User: How does a nanobody grip a surface where greasy leucines lie among charged side chains and exposed backbone? The target is a DUF739 family protein from Dysosmobacter.

Target sequence: MKIPRYGKLSARLRELGLSQTDLAYALHLSPGAISQRMQGNTAWNIEEMYRTMELCRISPEEMHIYFPDPATQRGRRSA

Starting nanobody, numbered sequentially: QVQLQESGGGLVQAGGSLRLSCAASGSISSFSLLGWYRQAPGKEREQVAGISSNGLTFYADSVKGRFTISRDNDTVYLQMNSLKPEDTAVYYCAAKVARTSPSSRPRRYWGQGTQVTVSS

Advisor: It has to cover the nonpolar patches while leaving polar groups with partners or water. The site is largely helical, with target Leu16, Leu18, Tyr25 and Leu55 among charges such as Asp22, Glu54 and Arg57. All structures and binding outcomes here are computed estimates, and none has been measured. Each mutant is compared with its parent, the best design up to that point.

User: Is R108H harmful or helpful to the complex?

Advisor: Helpful, by prediction, so this mutant becomes the parent. Arg108 in CDR3 has no steady target contact, whereas histidine hydrogen-bonds to the backbone of target Gly17. Binder Lys96 also gains packing on target Leu18. The shorter, stiffer side chain may hold its polar group better against this loop.

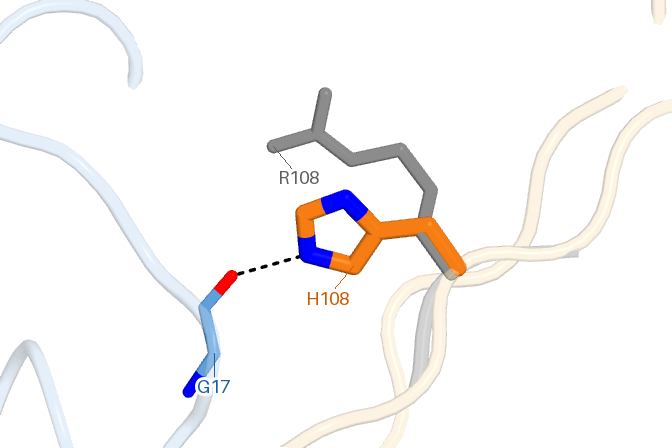
R108H beside target Gly17, with the old side chain gray, the new one orange and target residues blue. The close-ups each come from a single predicted structure, whose polar contacts are dashed; only those that persist from model to model count as bonds in the text.

User: Is F31Y likely to hurt the interaction?

Advisor: Yes, it likely hurts it. Both residues at this CDR1 position hydrogen-bond to target Arg57 through their backbone, so the added hydroxyl brings no new partner. Binder Lys96 loses its packing on target Leu18, though the contacts don't show why.

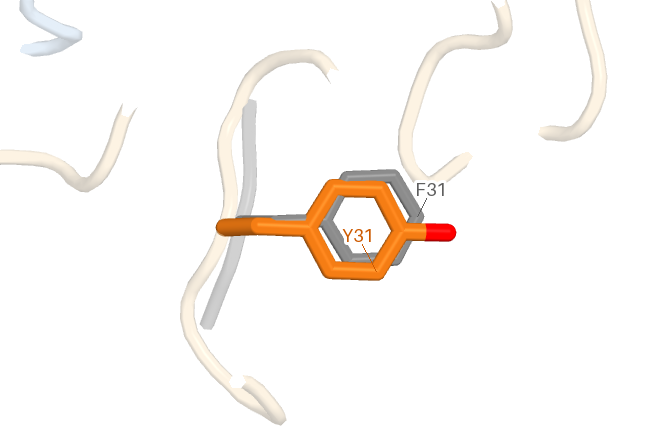
F31Y, with no target residue close enough to draw.

User: Would T57N help or hurt?

Advisor: Neither, really, in the model, and the parent stays. Threonine and asparagine at this CDR2 position both only graze target Arg51, so exchanging these small polar groups probably matters little.

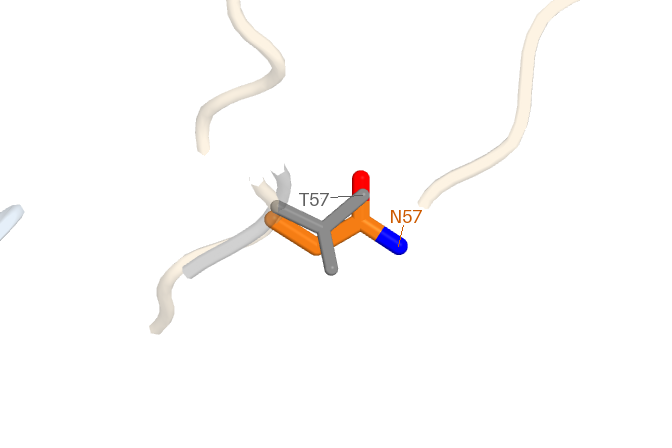
T57N, with no target residue within drawing range.

User: If we make L33F, do we lose affinity?

Advisor: Yes, predicted affinity falls sharply. Leu33 in CDR1 rests against target Leu18 and Asp22, and with phenylalanine no reliable bound arrangement emerges. Both side chains are hydrophobic, so the likely trouble is the size and shape of the rigid ring.

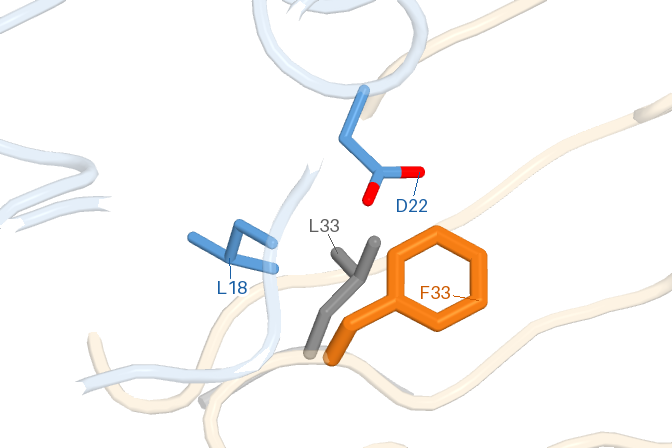
L33F beside target Leu18 and Asp22.

User: Would you keep or drop the mutant with L56Q and P106Y?

Advisor: Drop it; predicted binding suffers badly. In the parent, Leu56 in CDR2 packs against target Glu54, and Pro106 in CDR3 against target Gly17. The mutant cannot be placed with confidence. One substitution adds polarity and the other bulk, and this pair alone cannot separate their effects.

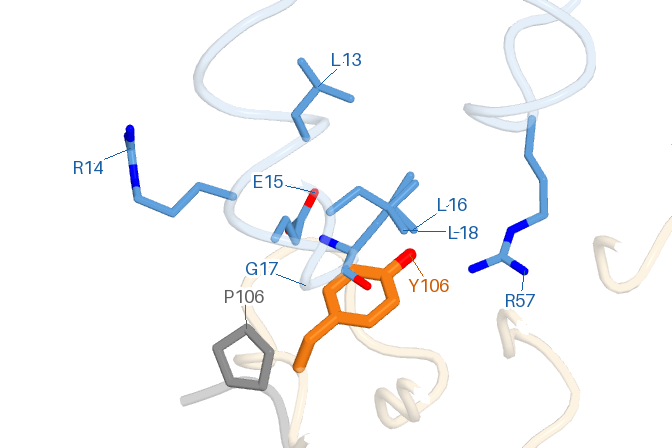
P106Y laid onto the parent's pose, near target Arg14 through Leu18.

User: Does S32K weaken the interaction?

Advisor: Yes, it greatly weakens the modelled interaction. Ser32 in CDR1 hydrogen-bonds to the backbone of target Leu16 while nestling against Leu16 and Leu18. Lysine leaves the binding geometry uncertain, plausibly because a long, charged chain cannot replace a small hydroxyl between leucines.

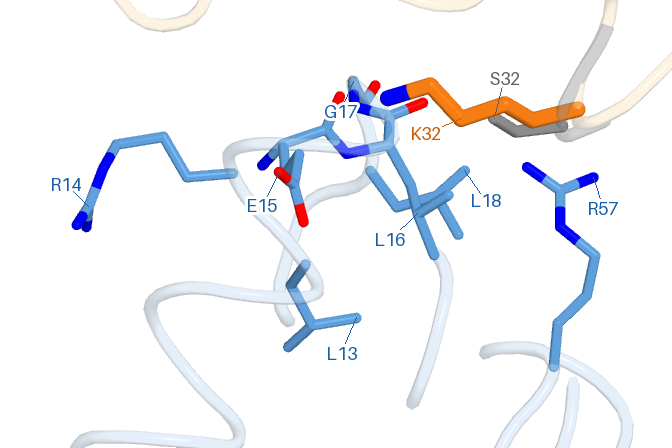
S32K laid onto the parent's pose, near target Leu16, Gly17 and Leu18.

User: Are F58Q and A98L together harmful or helpful?

Advisor: Very harmful, the prediction says. Phe58 in CDR2 lies against target Tyr25 and Ala26, and Ala98 in CDR3 against target Leu16. No dependable complex is found for the mutant. Losing the aromatic surface or crowding the alanine's space could each be responsible.

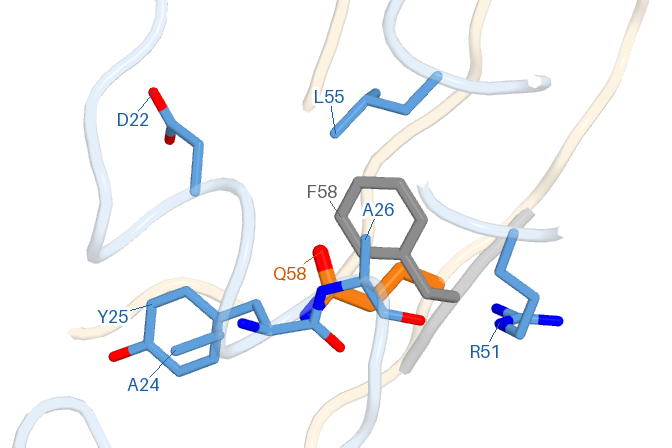
F58Q laid onto the parent's pose, near target Tyr25 and Ala26.

User: Are L33E and A98L together likely to hurt?

Advisor: Yes, they likely hurt a great deal. The parent's Leu33 meets target Leu18 and Asp22, and its Ala98 meets target Leu16, but the mutant has no trustworthy placement. Glutamate would put negative charge near that aspartate, although the larger residue at binder position 98 may also contribute.

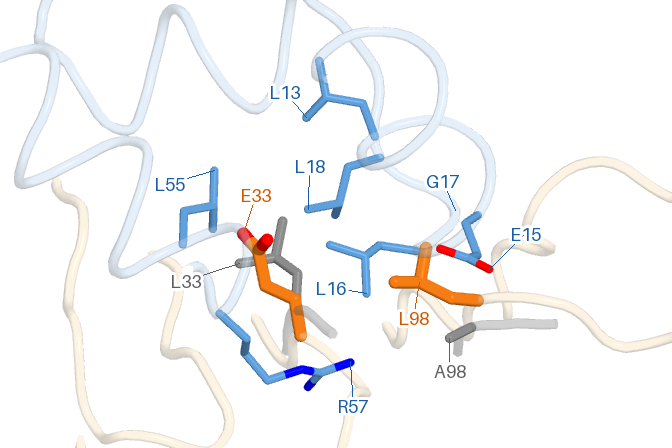
A98L and L33E laid onto the parent's pose, near target Leu16 and Leu18.

User: Would A98N help or hurt?

Advisor: Hurt, and by a large predicted margin. Asparagine still touches target Leu16, as alanine does, so a lost contact is not the explanation. An amide pressed against leucine may give up water without gaining a hydrogen bond in return.

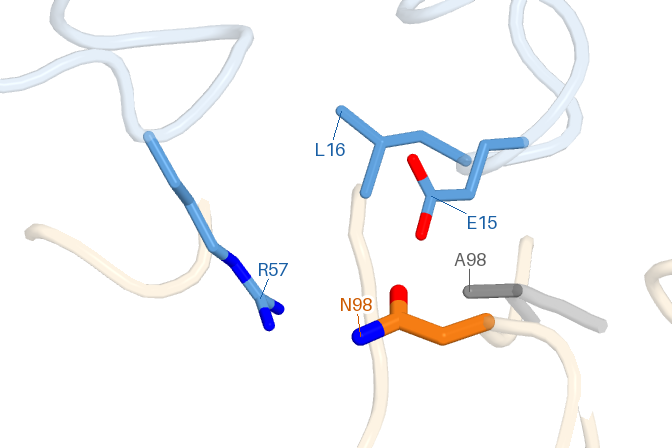
A98N beside target Glu15, Leu16 and Arg57.

User: If we make L33V and P106A, do we lose affinity?

Advisor: Yes, computed affinity falls. Valine keeps the contact with target Leu18 but no longer reaches Asp22. Alanine only skims target Arg14 through Gly17, where proline packs on Gly17. Both substitutions thin the packing, and either could account for the loss.

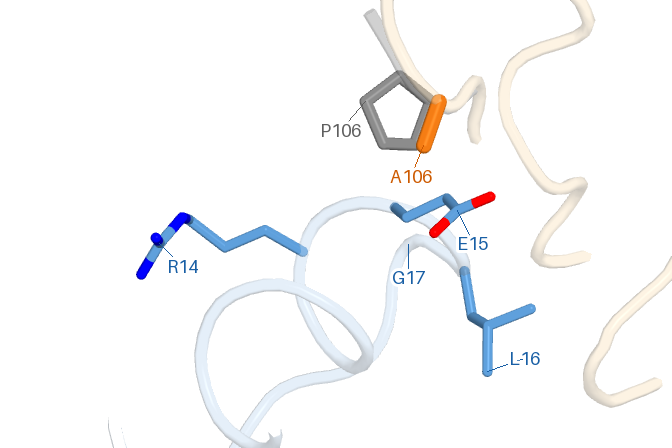
P106A beside target Arg14, Glu15, Leu16 and Gly17.

User: Would you keep the F31I mutant or drop it?

Advisor: Drop it; modelled binding suffers. The backbone hydrogen bond from binder Phe31 to target Arg57 disappears, and isoleucine makes no lasting contact. Since tyrosine also fares worse, phenylalanine may help shape CDR1 in a way neither replacement matches.

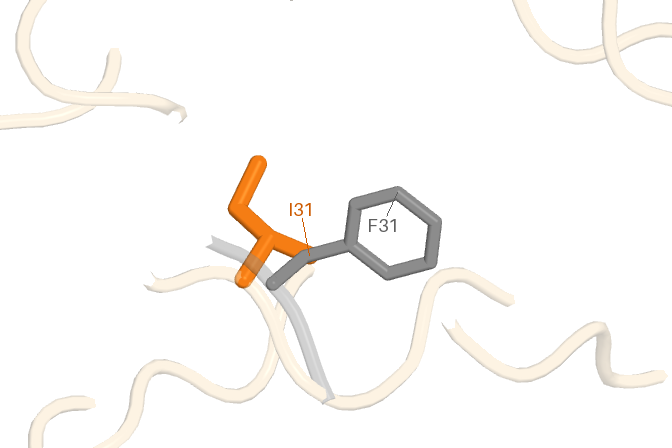
F31I, with no target residue near enough to show.

User: Does L56Q by itself weaken the interaction?

Advisor: Yes, the predicted interaction is far weaker. Leucine packs against target Glu54, whereas glutamine yields no convincing complex. This substitution is therefore enough to cause a loss like that of the earlier pair, which leaves P106Y unjudged. Leucine probably suits the nonpolar stem of the glutamate better than an amide does.

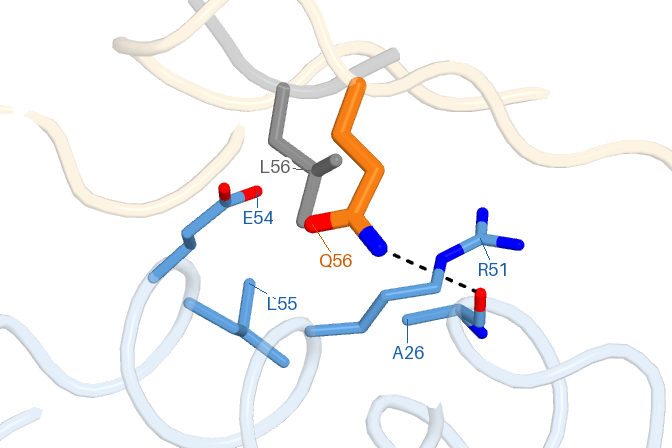
L56Q beside target Ala26, Arg51, Glu54 and Leu55.

User: Is V97L harmful or helpful?

Advisor: Helpful in the model, and it joins R108H in the new parent. This CDR3 residue hardly meets the target: valine brushes Leu16, and leucine brushes Leu16 and Gly17. However, binder Arg99 now packs on target Arg14 and hydrogen-bonds to its backbone, despite their like charges, while binder Pro106 loses its packing on target Gly17. The gain may come indirectly from a resettled loop.

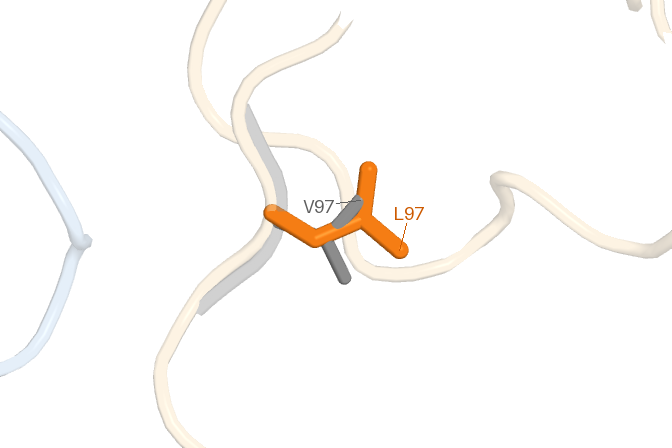
V97L, with no target residue close enough to appear.

User: Are L56F and R99E together likely to hurt?

Advisor: Yes, they likely hurt severely. Leu56 in this parent packs on target Glu54 and Leu55; phenylalanine keeps Glu54 but trades Leu55 for Ala26 and Arg51. Glu99 retains the backbone pairing with target Glu15 and packs against it, but loses arginine's contacts with target Arg14.

Binder Pro102 also loses a backbone hydrogen bond to that arginine, and binder Lys96 leaves target Leu18, though binder Pro106 regains target Gly17. Reversing the charge creates no salt bridge here, but the blame cannot be assigned to either substitution.

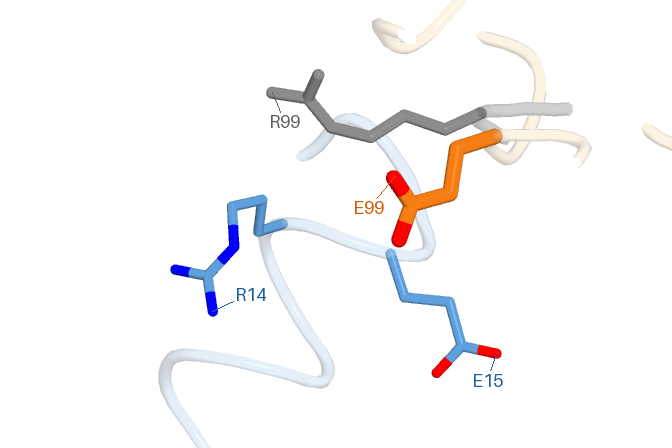
R99E beside target Arg14 and Glu15.

User: Would L33Y help or hurt?

Advisor: Hurt, heavily, according to the prediction. Leucine's fit against target Leu18 and Asp22 gives way to an unresolved binding mode. Tyrosine could in principle hydrogen-bond to aspartate, yet it fares like phenylalanine, suggesting too little room for a ring.

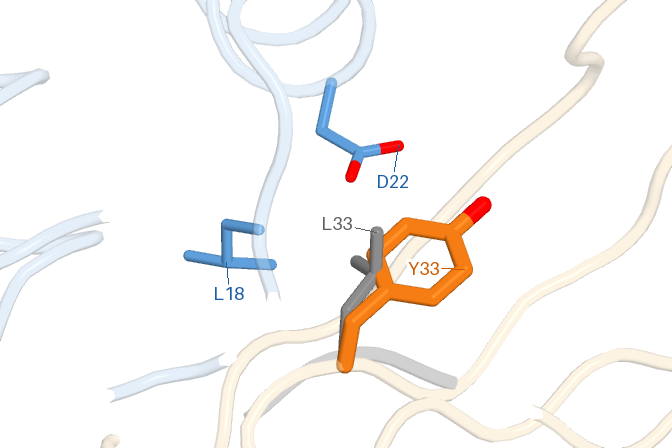
L33Y beside target Leu18 and Asp22.

User: If we make S32V, do we lose affinity?

Advisor: Yes, expected affinity drops steeply. Valine still packs on target Leu16 and Leu18, but cannot make serine's hydrogen bond to the Leu16 backbone. Binder Arg99 loses its bond to target Arg14, and binder Lys96 its packing on target Leu18. New contacts from binder Pro106 to target Leu16 and Gly17 don't compensate. Together with the lysine result, this suggests the position needs a small hydrogen-bonding group.

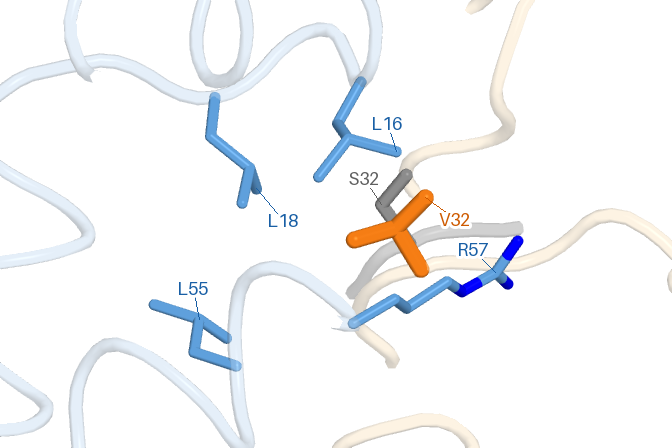
S32V beside target Leu16, Leu18, Leu55 and Arg57.

User: Would you keep or drop the mutant with L56K and P102L?

Advisor: Drop it; computed binding is far poorer. The parent's Leu56 packs on target Glu54 and Leu55, and the backbone of its CDR3 Pro102 bonds to target Arg14. The mutant has no credible docking position, even though lysine could in principle pair with the glutamate. Lost hydrophobic packing or a loosened CDR3 might explain it.

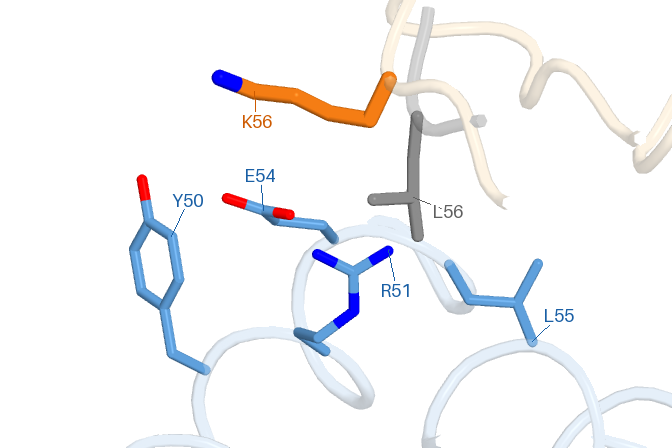
L56K beside target Tyr50, Arg51, Glu54 and Leu55.

User: Do N54T and A98P together weaken the interaction?

Advisor: No, the predicted interaction tightens, and both pass into the parent. Threonine in CDR2 preserves asparagine's hydrogen bond to the backbone of target Glu54, and proline preserves alanine's packing on target Leu16. With the same partners before and after, the contacts don't explain the gain. Proline is compact and nonpolar and may stiffen CDR3, but neither substitution can take the credit alone.

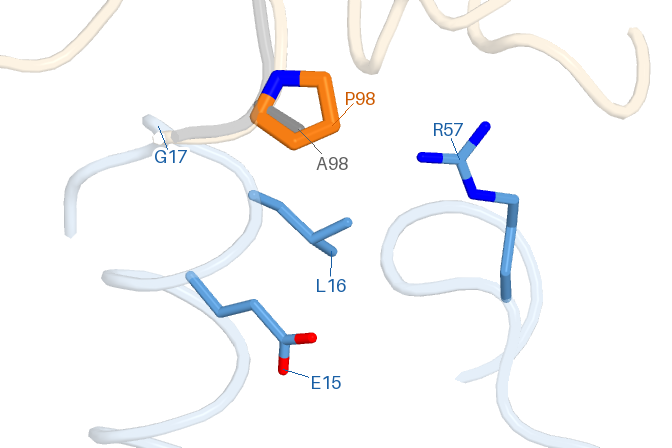
A98P beside target Glu15, Leu16, Gly17 and Arg57.

User: Are S32D and T54L together harmful or helpful?

Advisor: Strongly harmful, as modelled. Binder Ser32 and Thr54 hydrogen-bond to the backbones of target Leu16 and Glu54, respectively, and the mutant cannot be positioned reliably. Aspartate brings charge next to the target's leucines, and leucine has no side-chain donor, so either could be costly.

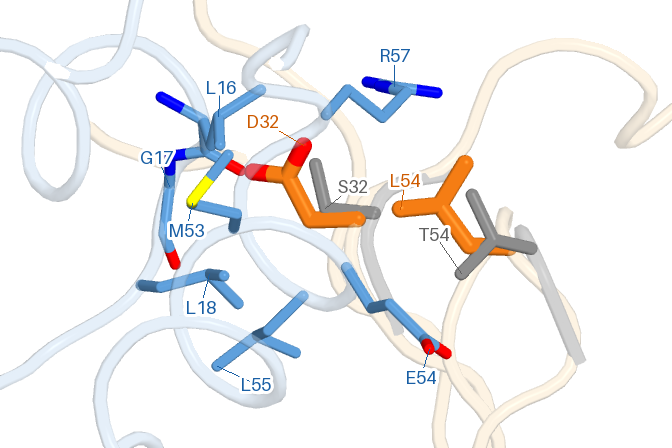
S32D and T54L laid onto the parent's pose, near target Leu16, Leu18 and Glu54.

User: Which design comes out best overall?

Advisor: The one carrying N54T, V97L, A98P and R108H. It is predicted to bind far better than the start, with a confidently modelled interface.

Final sequence: QVQLQESGGGLVQAGGSLRLSCAASGSISSFSLLGWYRQAPGKEREQVAGISSTGLTFYADSVKGRFTISRDNDTVYLQMNSLKPEDTAVYYCAAKLPRTSPSSRPRHYWGQGTQVTVSS

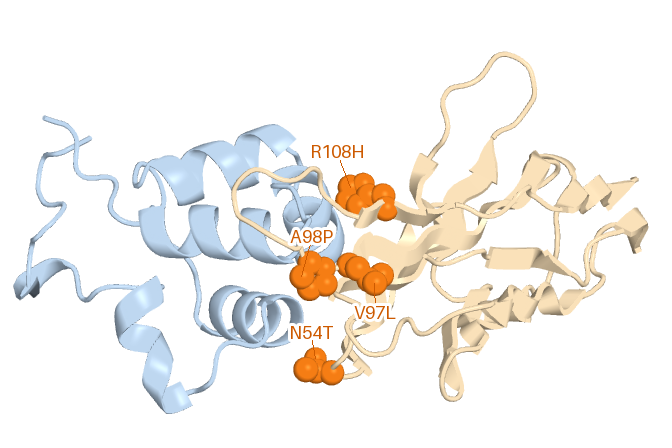
The whole final complex, with the target pale blue, the binder pale orange and side chains that differ from the start as orange spheres.

User: What does this target want from a binder?

Advisor: The predictions favor close-fitting side chains around the target's leucines, along with hydrogen bonds to its exposed backbone. In CDR1, that means a small hydroxyl at Ser32 for target Leu16, a medium aliphatic Leu33 against target Leu18 and Asp22, and Phe31, whose backbone bonds to target Arg57.

In CDR2, they favor hydrophobic Leu56 against target Glu54 and a small donor such as Thr54 for that glutamate's backbone. Binder Phe58 covers target Tyr25 and Ala26, though it is never varied alone, and binder position 57 tolerates threonine or asparagine.

In CDR3, they favor Leu97, a compact nonpolar residue at 98 against target Leu16, and His108 reaching the backbone of target Gly17. Binder Arg99 and Pro102 hold the backbone of target Arg14. The salt bridge from binder Lys96 to target Asp22 and the hydrogen bond from binder Ser53 to target Arg57 appear in both the starting and final designs, but their importance is untested.

The predictions argue against aromatic rings at binder position 33, amides at 56 or 98, tyrosine or isoleucine at 31, and lysine or valine at 32. Although the site carries many charges, no mutant that introduces a charged side chain is predicted to bind better.